# Editing a minibinder against a LAGLIDADG homing endonuclease domain

Target sequence: MRIKMTPELAYLIGLWKGRRVPSGIGIRGSGEIREIFLKEIMKTLKIPPEKIQMTDRDVYFYHSAYRTFFEGAEKNQIDVFRKRNRYSSSYVAGMFDSCGGVEGDTPYLARASYKDQMLLELLGFRTRFIKGRLAIMTPREFIVFVKDSMKHSEVKKALMRSGNERDRR

Starting binder, 71 residues: MTKEEAKARVRSILSKYADSEDEEDDEEAERQIRSVLSEYGASSEEAISILFKVGGAMADEGFPLYFVLIN

In silico complex, binder last:
């Protein structure tokens, strides 16, 4: 089977990576993040609702080919997403929607790895680990890169607000 | 066959079928890539890594970003 990486699929992989669960392909989450994941797997992957498993905390489905693809893309993210384009902006937007936040005027990724830091640095963003979070030290450039691909309304609002506060200084 | 020769052969196969949406071409590309990776002796994990490294490098050069999965 041949799977084509689309911007939509790149976003979904990023979203999954930030909150993945051990069973099948899924995320831990409730509220808006769960709704986004459900919509994307049904729309982008054509997963029928009857094949989707839900618990109090987790939503997931089983698919061996997609599992191989998701795990492969994440493991090789430097090779796949190092250039600025719609694929990398979508992948990073998915990661930020799933495990991103803002402290003060500084965006961050929670539970990010050194590999995540390397990816962001190759994409042109300065970063630093602060208190176990990967802080993005170039927030205005980062906002421009991800804003059009983000889907999580509350996370996006927080990120956009941080850019406005910098402007007011 | 070396790892670099395997990557080059995989790249050649992927570029040959890059613009095709034909299901028969997808199946043929998969067969040829499986043959190359088997001849090289790749483990399942190494085969996946080769596919993403080659696909990523091809995308950097302007090819559409896509992959062939081998079960």
């Amino acid at each position: 089977m041949r799977i084509k990486m689309t911007p939509e699929l790149a976003y979904l992989i990023g979203l999954w990576k930030g909150r993945r669960v051990p069973s099948g392909i899924g995320i831990r989450g409730s509220g808006e993040i769960r709704e986004i994941f459900l919509k994307e797997i049904m729309k982008t992957l054509k997963i029928p609702p009857e094949k989707i498993q839900m618990t109090d905390r987790d939503v997931y489905f089983y698919h061996s080919a997609y599992r191989t693809f998701f795990e492969g893309a994440e493991k090789n993210q430097i090779d796949v997403f190092r250039k600025r384009n719609r694929y990398s902006s979508s992948y990073v937007a998915g990661m930020f929607d799933s495990c991103g936040g803002v402290e003060g005027d500084t965006p961050y990724l929670a539970r990010a790895s050194y590999k995540d830091q390397m990816l962001l640095e190759l994409l042109g963003f300065r970063t630093r680990f602060i208190k176990g979070r990967l802080a993005i030290m170039t927030p205005r450039e980062f906002i421009v890169f991800v804003k059009d691909s983000m889907k999580h309304s509350e996370v996006k609002k927080a990120l956009m607000r941080s850019g406005n506060e910098r402007d007011r200084r | 066959m070396t790892k670099e020769e395997a990557k080059a052969r995989v790249r050649s196969i992927l570029s040959k079928y890059a613009d095709s949406e034909d299901e028969e071409d997808d199946e043929e590309a998969e067969r040829q890539i499986r043959s190359v990776l088997s001849e090289y002796g790749a483990s399942s994990e190494e085969a996946i890594s080769i596919l993403f490294k080659v696909g990523g490098a091809m995308a950097d050069e302007g090819f559409p970003l896509y992959f062939v999965l081998i079960n």

The target was a LAGLIDADG homing endonuclease domain-containing protein from Candidatus Micrarchaeota. The site combined its N-terminal segment, M1 to M5, with a largely helical surface running from S64 to Y87. Binder residues 65, 67 and 69 made backbone hydrogen bonds to target M5, I3 and M1, pairing as a strand. The binder's third helix laid F52 against the target's helical surface, while side chains from its second helix reached target M1 and R2.

All structures and outcomes here came from computation, with no assay behind them. Each trial edited the best design so far, called the parent, and was compared with it.

## Trial 1: D60->E + L65->F + F67->V

With D60->E + L65->F + F67->V, predicted binding improved greatly over the starting design. In the loop before the binder's strand, F65 kept leucine's contacts with target M5 and Y87 and also reached V80. Binder V67 still touched target F69 but gave up the old ring's contacts with M5 and V80. The aromatic bulk had thus shifted along the chain, with backbone pairing intact.

On the third helix, binder E60 formed a salt bridge with target K83, replacing aspartate's bridge to R82 and backbone hydrogen bond to K83. Binder S49 also gained a hydrogen bond to target N76. This trial could not divide the credit among the edits, and all three were carried forward.

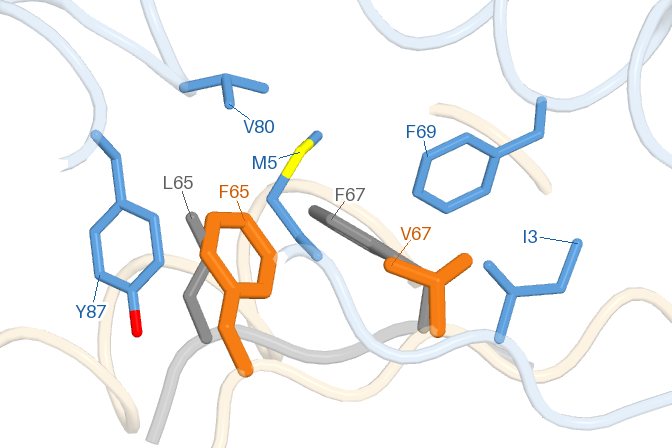
L65->F and F67->V beside target I3, M5, F69, V80 and Y87, with old side chains gray, new ones orange and target residues blue. Only one of the repeated predictions is pictured each time, with dashes for its possible hydrogen bonds; the description keeps to bonds found in a majority of the models.

## Trial 2: Y17->F

Were the binder to take on Y17->F, the prediction was for essentially no change in binding. This first-helix residue hydrogen-bonded to target R2 through its backbone, which phenylalanine did equally well. The tyrosine hydroxyl therefore seemed dispensable. The parent kept Y17.

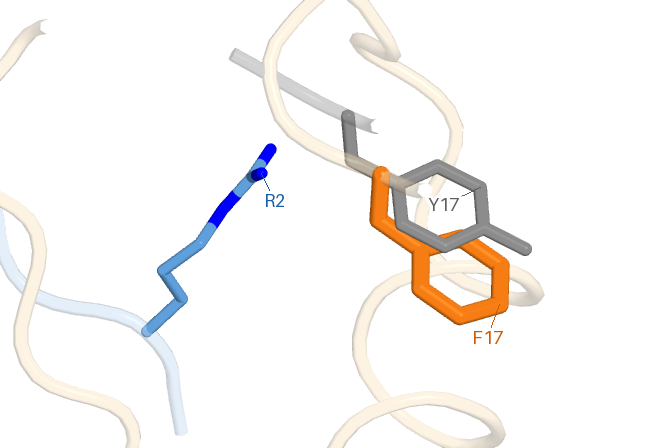
Y17->F beside target R2.

## Trial 3: K53->N

Predicted binding with K53->N held about level. Binder K53, on the third helix, had lain against target D79 and formed a salt bridge, whereas the shorter, neutral asparagine scarcely reached it. The bridge from binder E45 to target K75 also disappeared. These ion pairs apparently contributed little, as is common when water competes for the charges. The edit was not kept.

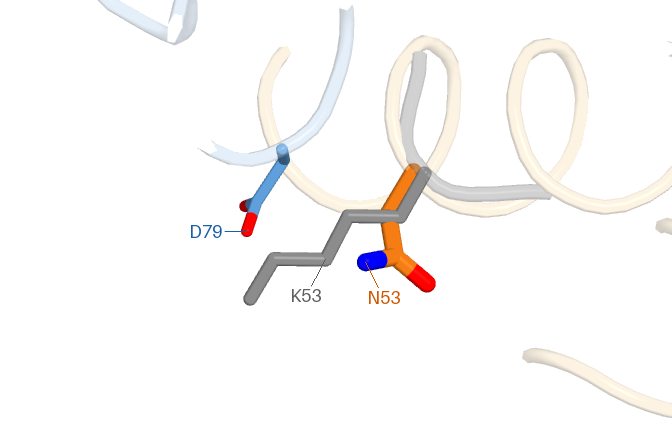
K53->N beside target D79.

## Trial 4: V67->F

For V67->F, the computed verdict was weaker binding. Restoring the starting residue in the binder's strand preserved the backbone bond to target I3 and the contact with target F69, but binder F65 lost its packing against target Y87. A second ring may have crowded the first out of its best position. This reversal isolated one edit from trial 1 and showed that valine was favored in this setting, so V67 stayed.

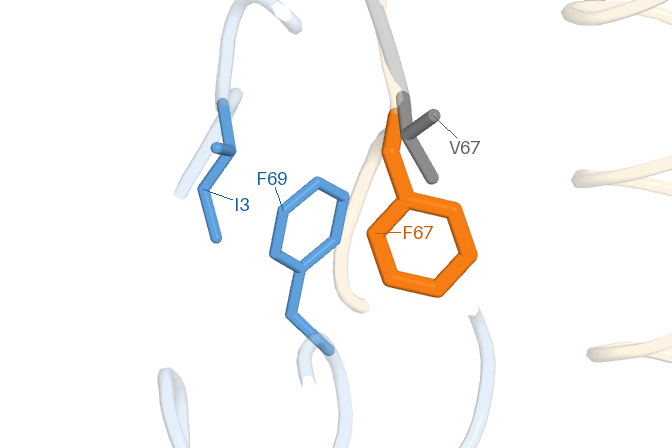
V67->F beside target I3 and F69.

## Trial 5: F65->E

Relative to the parent, F65->E sharply reduced predicted binding. Binder F65 had rested on target M5, V80 and Y87, while glutamate only grazed K4, M5 and Y87. The backbone bond to M5 was lost, as was the contact between binder V68 and target R2. A carboxylate is costly to bury among nonpolar groups, which probably explains why this end of the pairing loosened. F65 was retained.

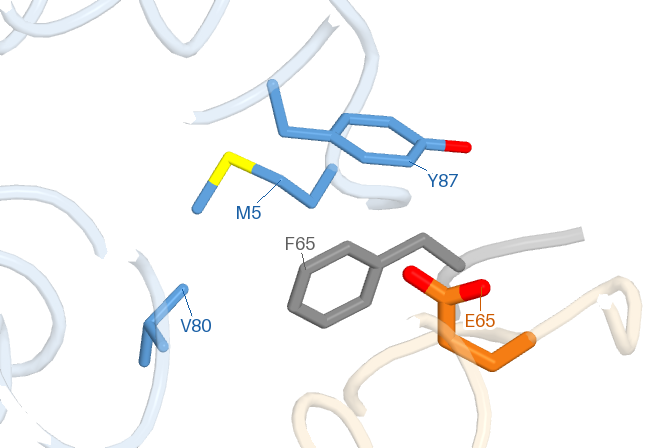
F65->E beside target M5, V80 and Y87.

## Trial 6: F65->L + V67->I

Making F65->L + V67->I resulted in a large predicted loss of binding. Both binder residues remained hydrophobic and kept their backbone bonds, and I67 touched target F69 as valine had. L65, however, packed only against target M5, leaving V80 and Y87. That lost coverage was the likelier cause, although the added bulk at binder position 67 could have contributed. Hydrophobic character alone did not suffice, and the parent stood.

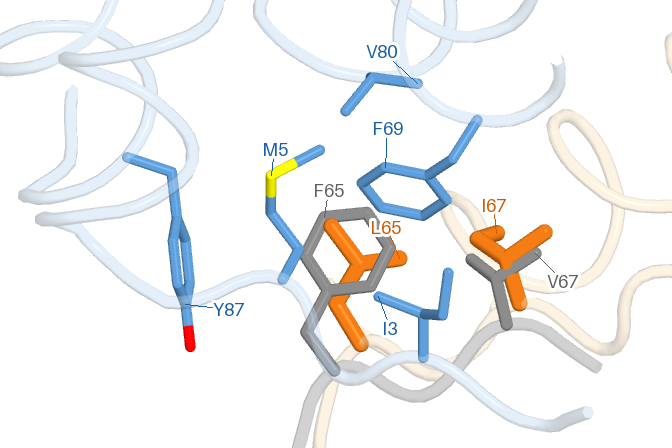
F65->L and V67->I beside target I3, M5, F69, V80 and Y87.

## Trial 7: Y17->D + I48->H + V67->N

Predicted binding with Y17->D + I48->H + V67->N worsened greatly. The variant could not be placed reliably on the target, so its contacts could not be read. In the parent, binder Y17 had bonded to target R2, binder I48 on the third helix had lightly brushed target T68, G72 and N76, and binder V67 had paired with target I3 and touched F69. Asparagine suits a hydrophobic strand position poorly, but any of the edits could have been responsible. None was kept.

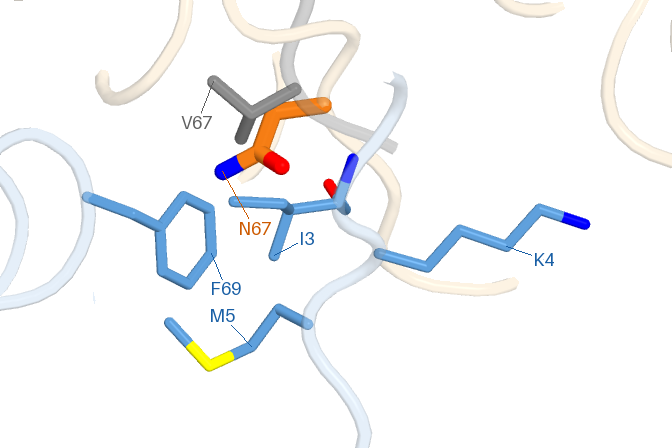
V67->N beside target I3, K4, M5 and F69.

## Trial 8: E45->L + V68->A

The computed verdict on E45->L + V68->A was much weaker binding. Leucine on the binder's third helix could not maintain the salt bridge to target K75. In the strand, alanine gave up valine's packing against target R2, and binder D26 stopped packing against that arginine too. Because the K75 bridge had vanished harmlessly in trial 3, suspicion fell more on V68->A, which also introduced a poorer strand-forming residue. The edits were not tested separately, and both were discarded.

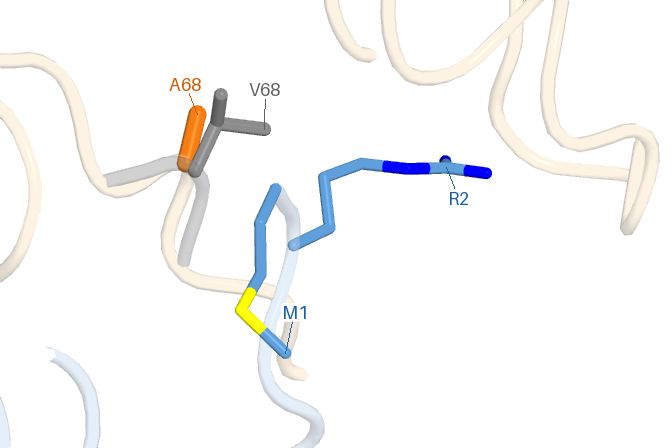
V68->A beside target M1 and R2.

## Trial 9: Y17->N + Y66->R + L69->M

Against the parent, Y17->N + Y66->R + L69->M lowered predicted binding steeply. Binder N17 lost the backbone bond to target R2. In the binder's strand, R66 still lay against target R2 and K4, but now brought a positive charge close to theirs. Binder M69 kept its backbone bond to target M1 and its contacts with I3 and F69, trading target A65 for T68. Repulsion and the lost bond were both plausible causes, and the parent remained in place.

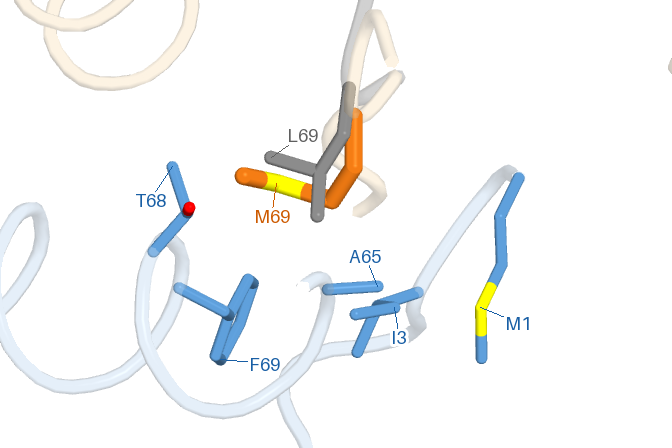
L69->M beside target M1, I3, A65, T68 and F69.

## Trial 10: G56->A

Giving the binder G56->A produced an improvement in predicted binding. Glycine in its third helix had made no consistent contact, and alanine only lightly touched target D79 and V80. Such slight contact did not fully explain the gain. Alanine favors helices more than glycine does, so it may have steadied the helix while filling a little space. The bridge from binder E45 to target K75 was absent despite the improvement. A56 was carried forward.

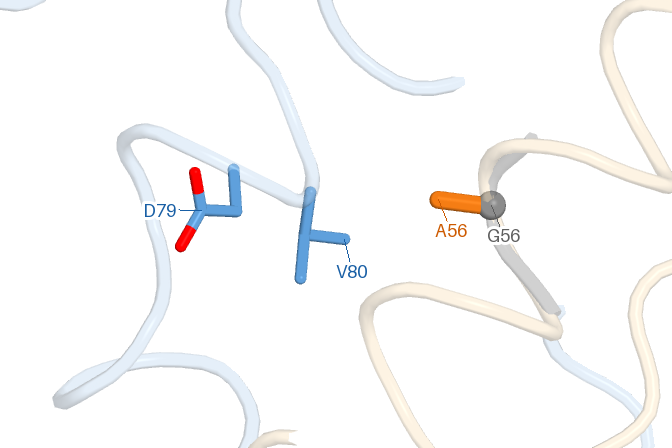
G56->A beside target D79 and V80.

## Trial 11: Y66->R

Predicted binding with Y66->R worsened. Like tyrosine, the arginine in the binder's strand packed against target R2 and K4, but its charge sat close to that of R2. Binder E45 regained its bridge to target K75 without rescuing the design. Tested alone, this edit supported the inference that a cation was unwelcome here, though losing the ring may also have mattered. The parent kept Y66.

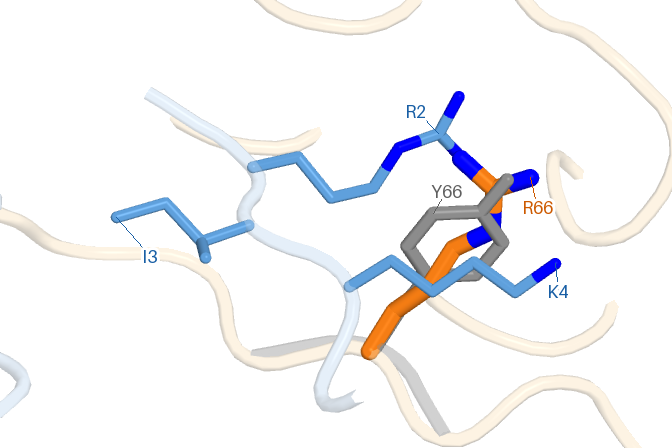
Y66->R beside target R2, I3 and K4.

## Trial 12: F65->D + L69->A

For F65->D + L69->A, the prediction was far weaker binding. Binder D65 lost the backbone bond to target M5 and the packing on M5, V80 and Y87, much as glutamate had. Binder A69 lost the bond to target M1 and leucine's contacts with target I3, A65, T68 and F69. Binder V68 also left target R2, and binder K53 lost its bridge to D79. With hydrophobic anchors removed from both ends, the strand appeared to peel away. Neither edit was kept.

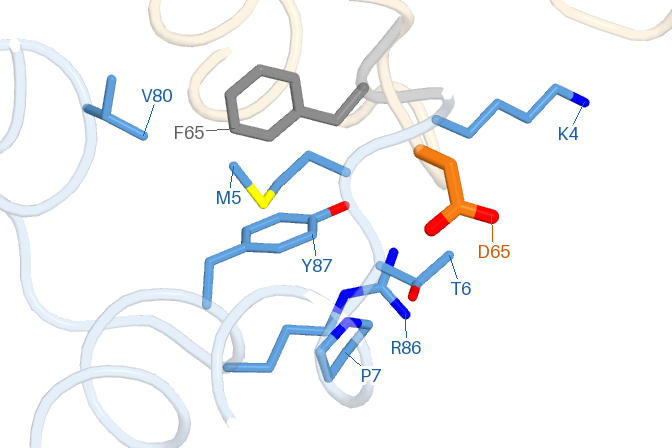
F65->D beside target K4, M5, T6, P7, V80, R86 and Y87.

## Trial 13: Y66->F + L69->I

Compared with the parent, Y66->F + L69->I improved predicted binding. Binder F66 packed against target R2 and K4 as tyrosine had. Binder I69 kept the backbone bond to target M1 and the contacts with target A65, T68 and F69, though it no longer touched I3. Elsewhere, binder N71 gained a hydrogen bond to target T68, and binder E45 packed against target K75. Beta-branched isoleucine may have favored the strand conformation, but neither edit was isolated. Both were carried forward.

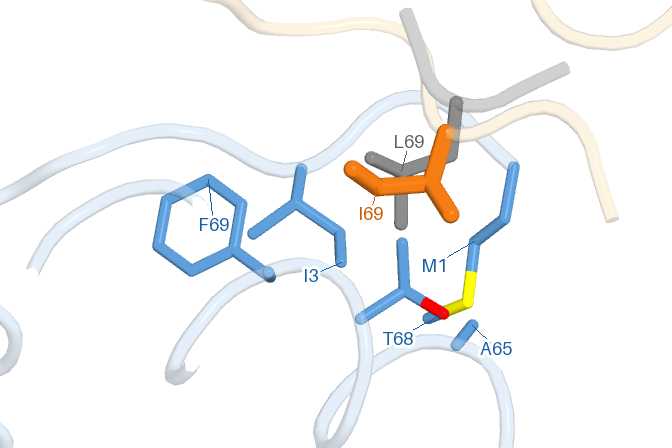
L69->I beside target M1, I3, A65, T68 and F69.

## Trial 14: I48->L + K53->A

Were the binder to adopt I48->L + K53->A, its predicted binding would stay about the same. On its third helix, L48 touched target T68 just as isoleucine had, while A53 gave up the salt bridge to target D79. Binder A56 settled against target V80, and binder E45 stopped packing on target K75. As in trial 3, the lysine seemed expendable. The parent was left unchanged.

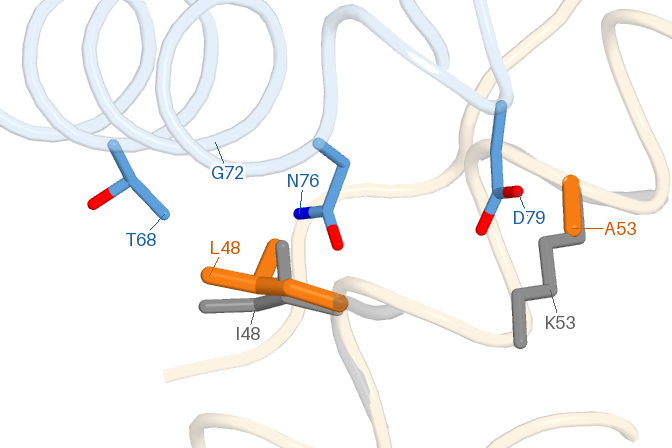
I48->L and K53->A beside target T68, G72, N76 and D79.

## Trial 15: D26->E + F52->D

Predicted binding with D26->E + F52->D fell drastically, and no dependable bound arrangement emerged. In the parent, binder D26 on the second helix had formed a salt bridge with target R2, and binder F52 had covered target F69, G72, A73 and V80. The first edit preserved charge, whereas the second put a small anion where a ring had met a nonpolar surface. F52->D was therefore the more probable cause, though it was not isolated. Both edits were dropped.

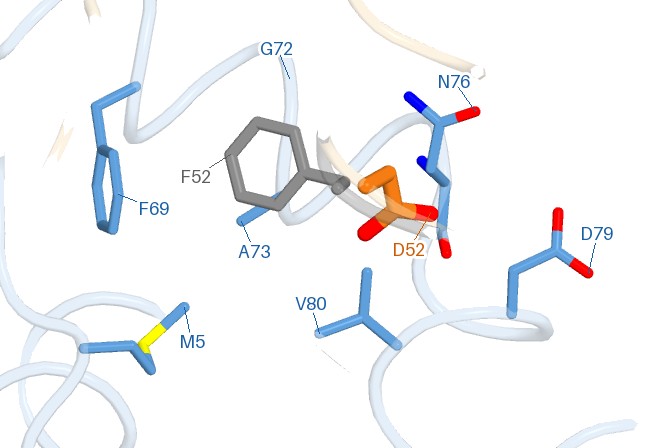
F52->D, with the variant laid onto the earlier design's pose, beside target M5, F69, G72, A73, N76, D79 and V80.

## Trial 16: F52->Y

The computed verdict on F52->Y was weaker binding. Binder Y52 preserved the packing on target F69, G72, A73 and V80 and added a hydrogen bond to the backbone of F69. Binder E60 gained a salt bridge to target K83, while binder E45 lost its packing on K75. The contacts did not readily explain the decline. Perhaps the new bonds failed to repay the cost of burying a hydroxyl in a snug, nonpolar site. F52 stayed.

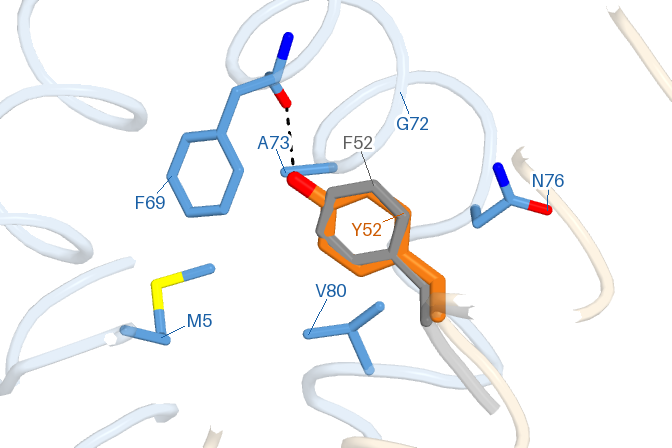
F52->Y beside target M5, F69, G72, A73, N76 and V80.

## The final design

The best design came from trial 13 and carried G56->A + D60->E + L65->F + Y66->F + F67->V + L69->I. Its interface was modelled with confidence, and its predicted binding was far better than that of the starting design.

Final sequence: MTKEEAKARVRSILSKYADSEDEEDDEEAERQIRSVLSEYGASSEEAISILFKVGAAMAEEGFPFFVVIIN

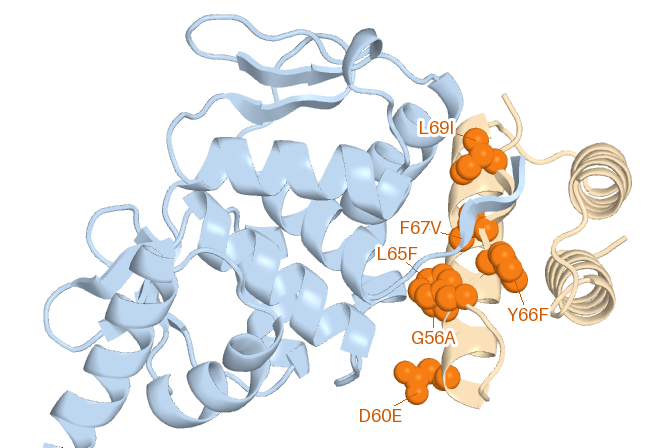
The whole final complex, with the target pale blue, the binder pale orange and side chains that differ from the start shown as orange spheres.

## What this target wants from a binder

The predictions favored a binder strand paired with the backbone of target M1, I3 and M5 and anchored by hydrophobic side chains. They preferred phenylalanine at binder position 65, covering target M5, V80 and Y87, with a compact valine at 67. On the strand's other face, they favored an uncharged aromatic ring at 66 against target R2 and K4, and probably valine over alanine at 68. Isoleucine at binder position 69 did well alongside F66.

On the binder's third helix, the predictions favored phenylalanine at 52 against target F69, G72, A73 and V80, and alanine over glycine at 56. The salt bridges to target K75 and D79 appeared to matter little, and the separate value of binder E60 was never established.

The changes to avoid, by these predictions, were an acid at binder position 65 and probably at 52, a hydroxyl on the ring at 52, arginine at 66, and a second ring at 67 beside F65. Well-fitted nonpolar packing around an intact strand pairing counted for more than added polar contacts.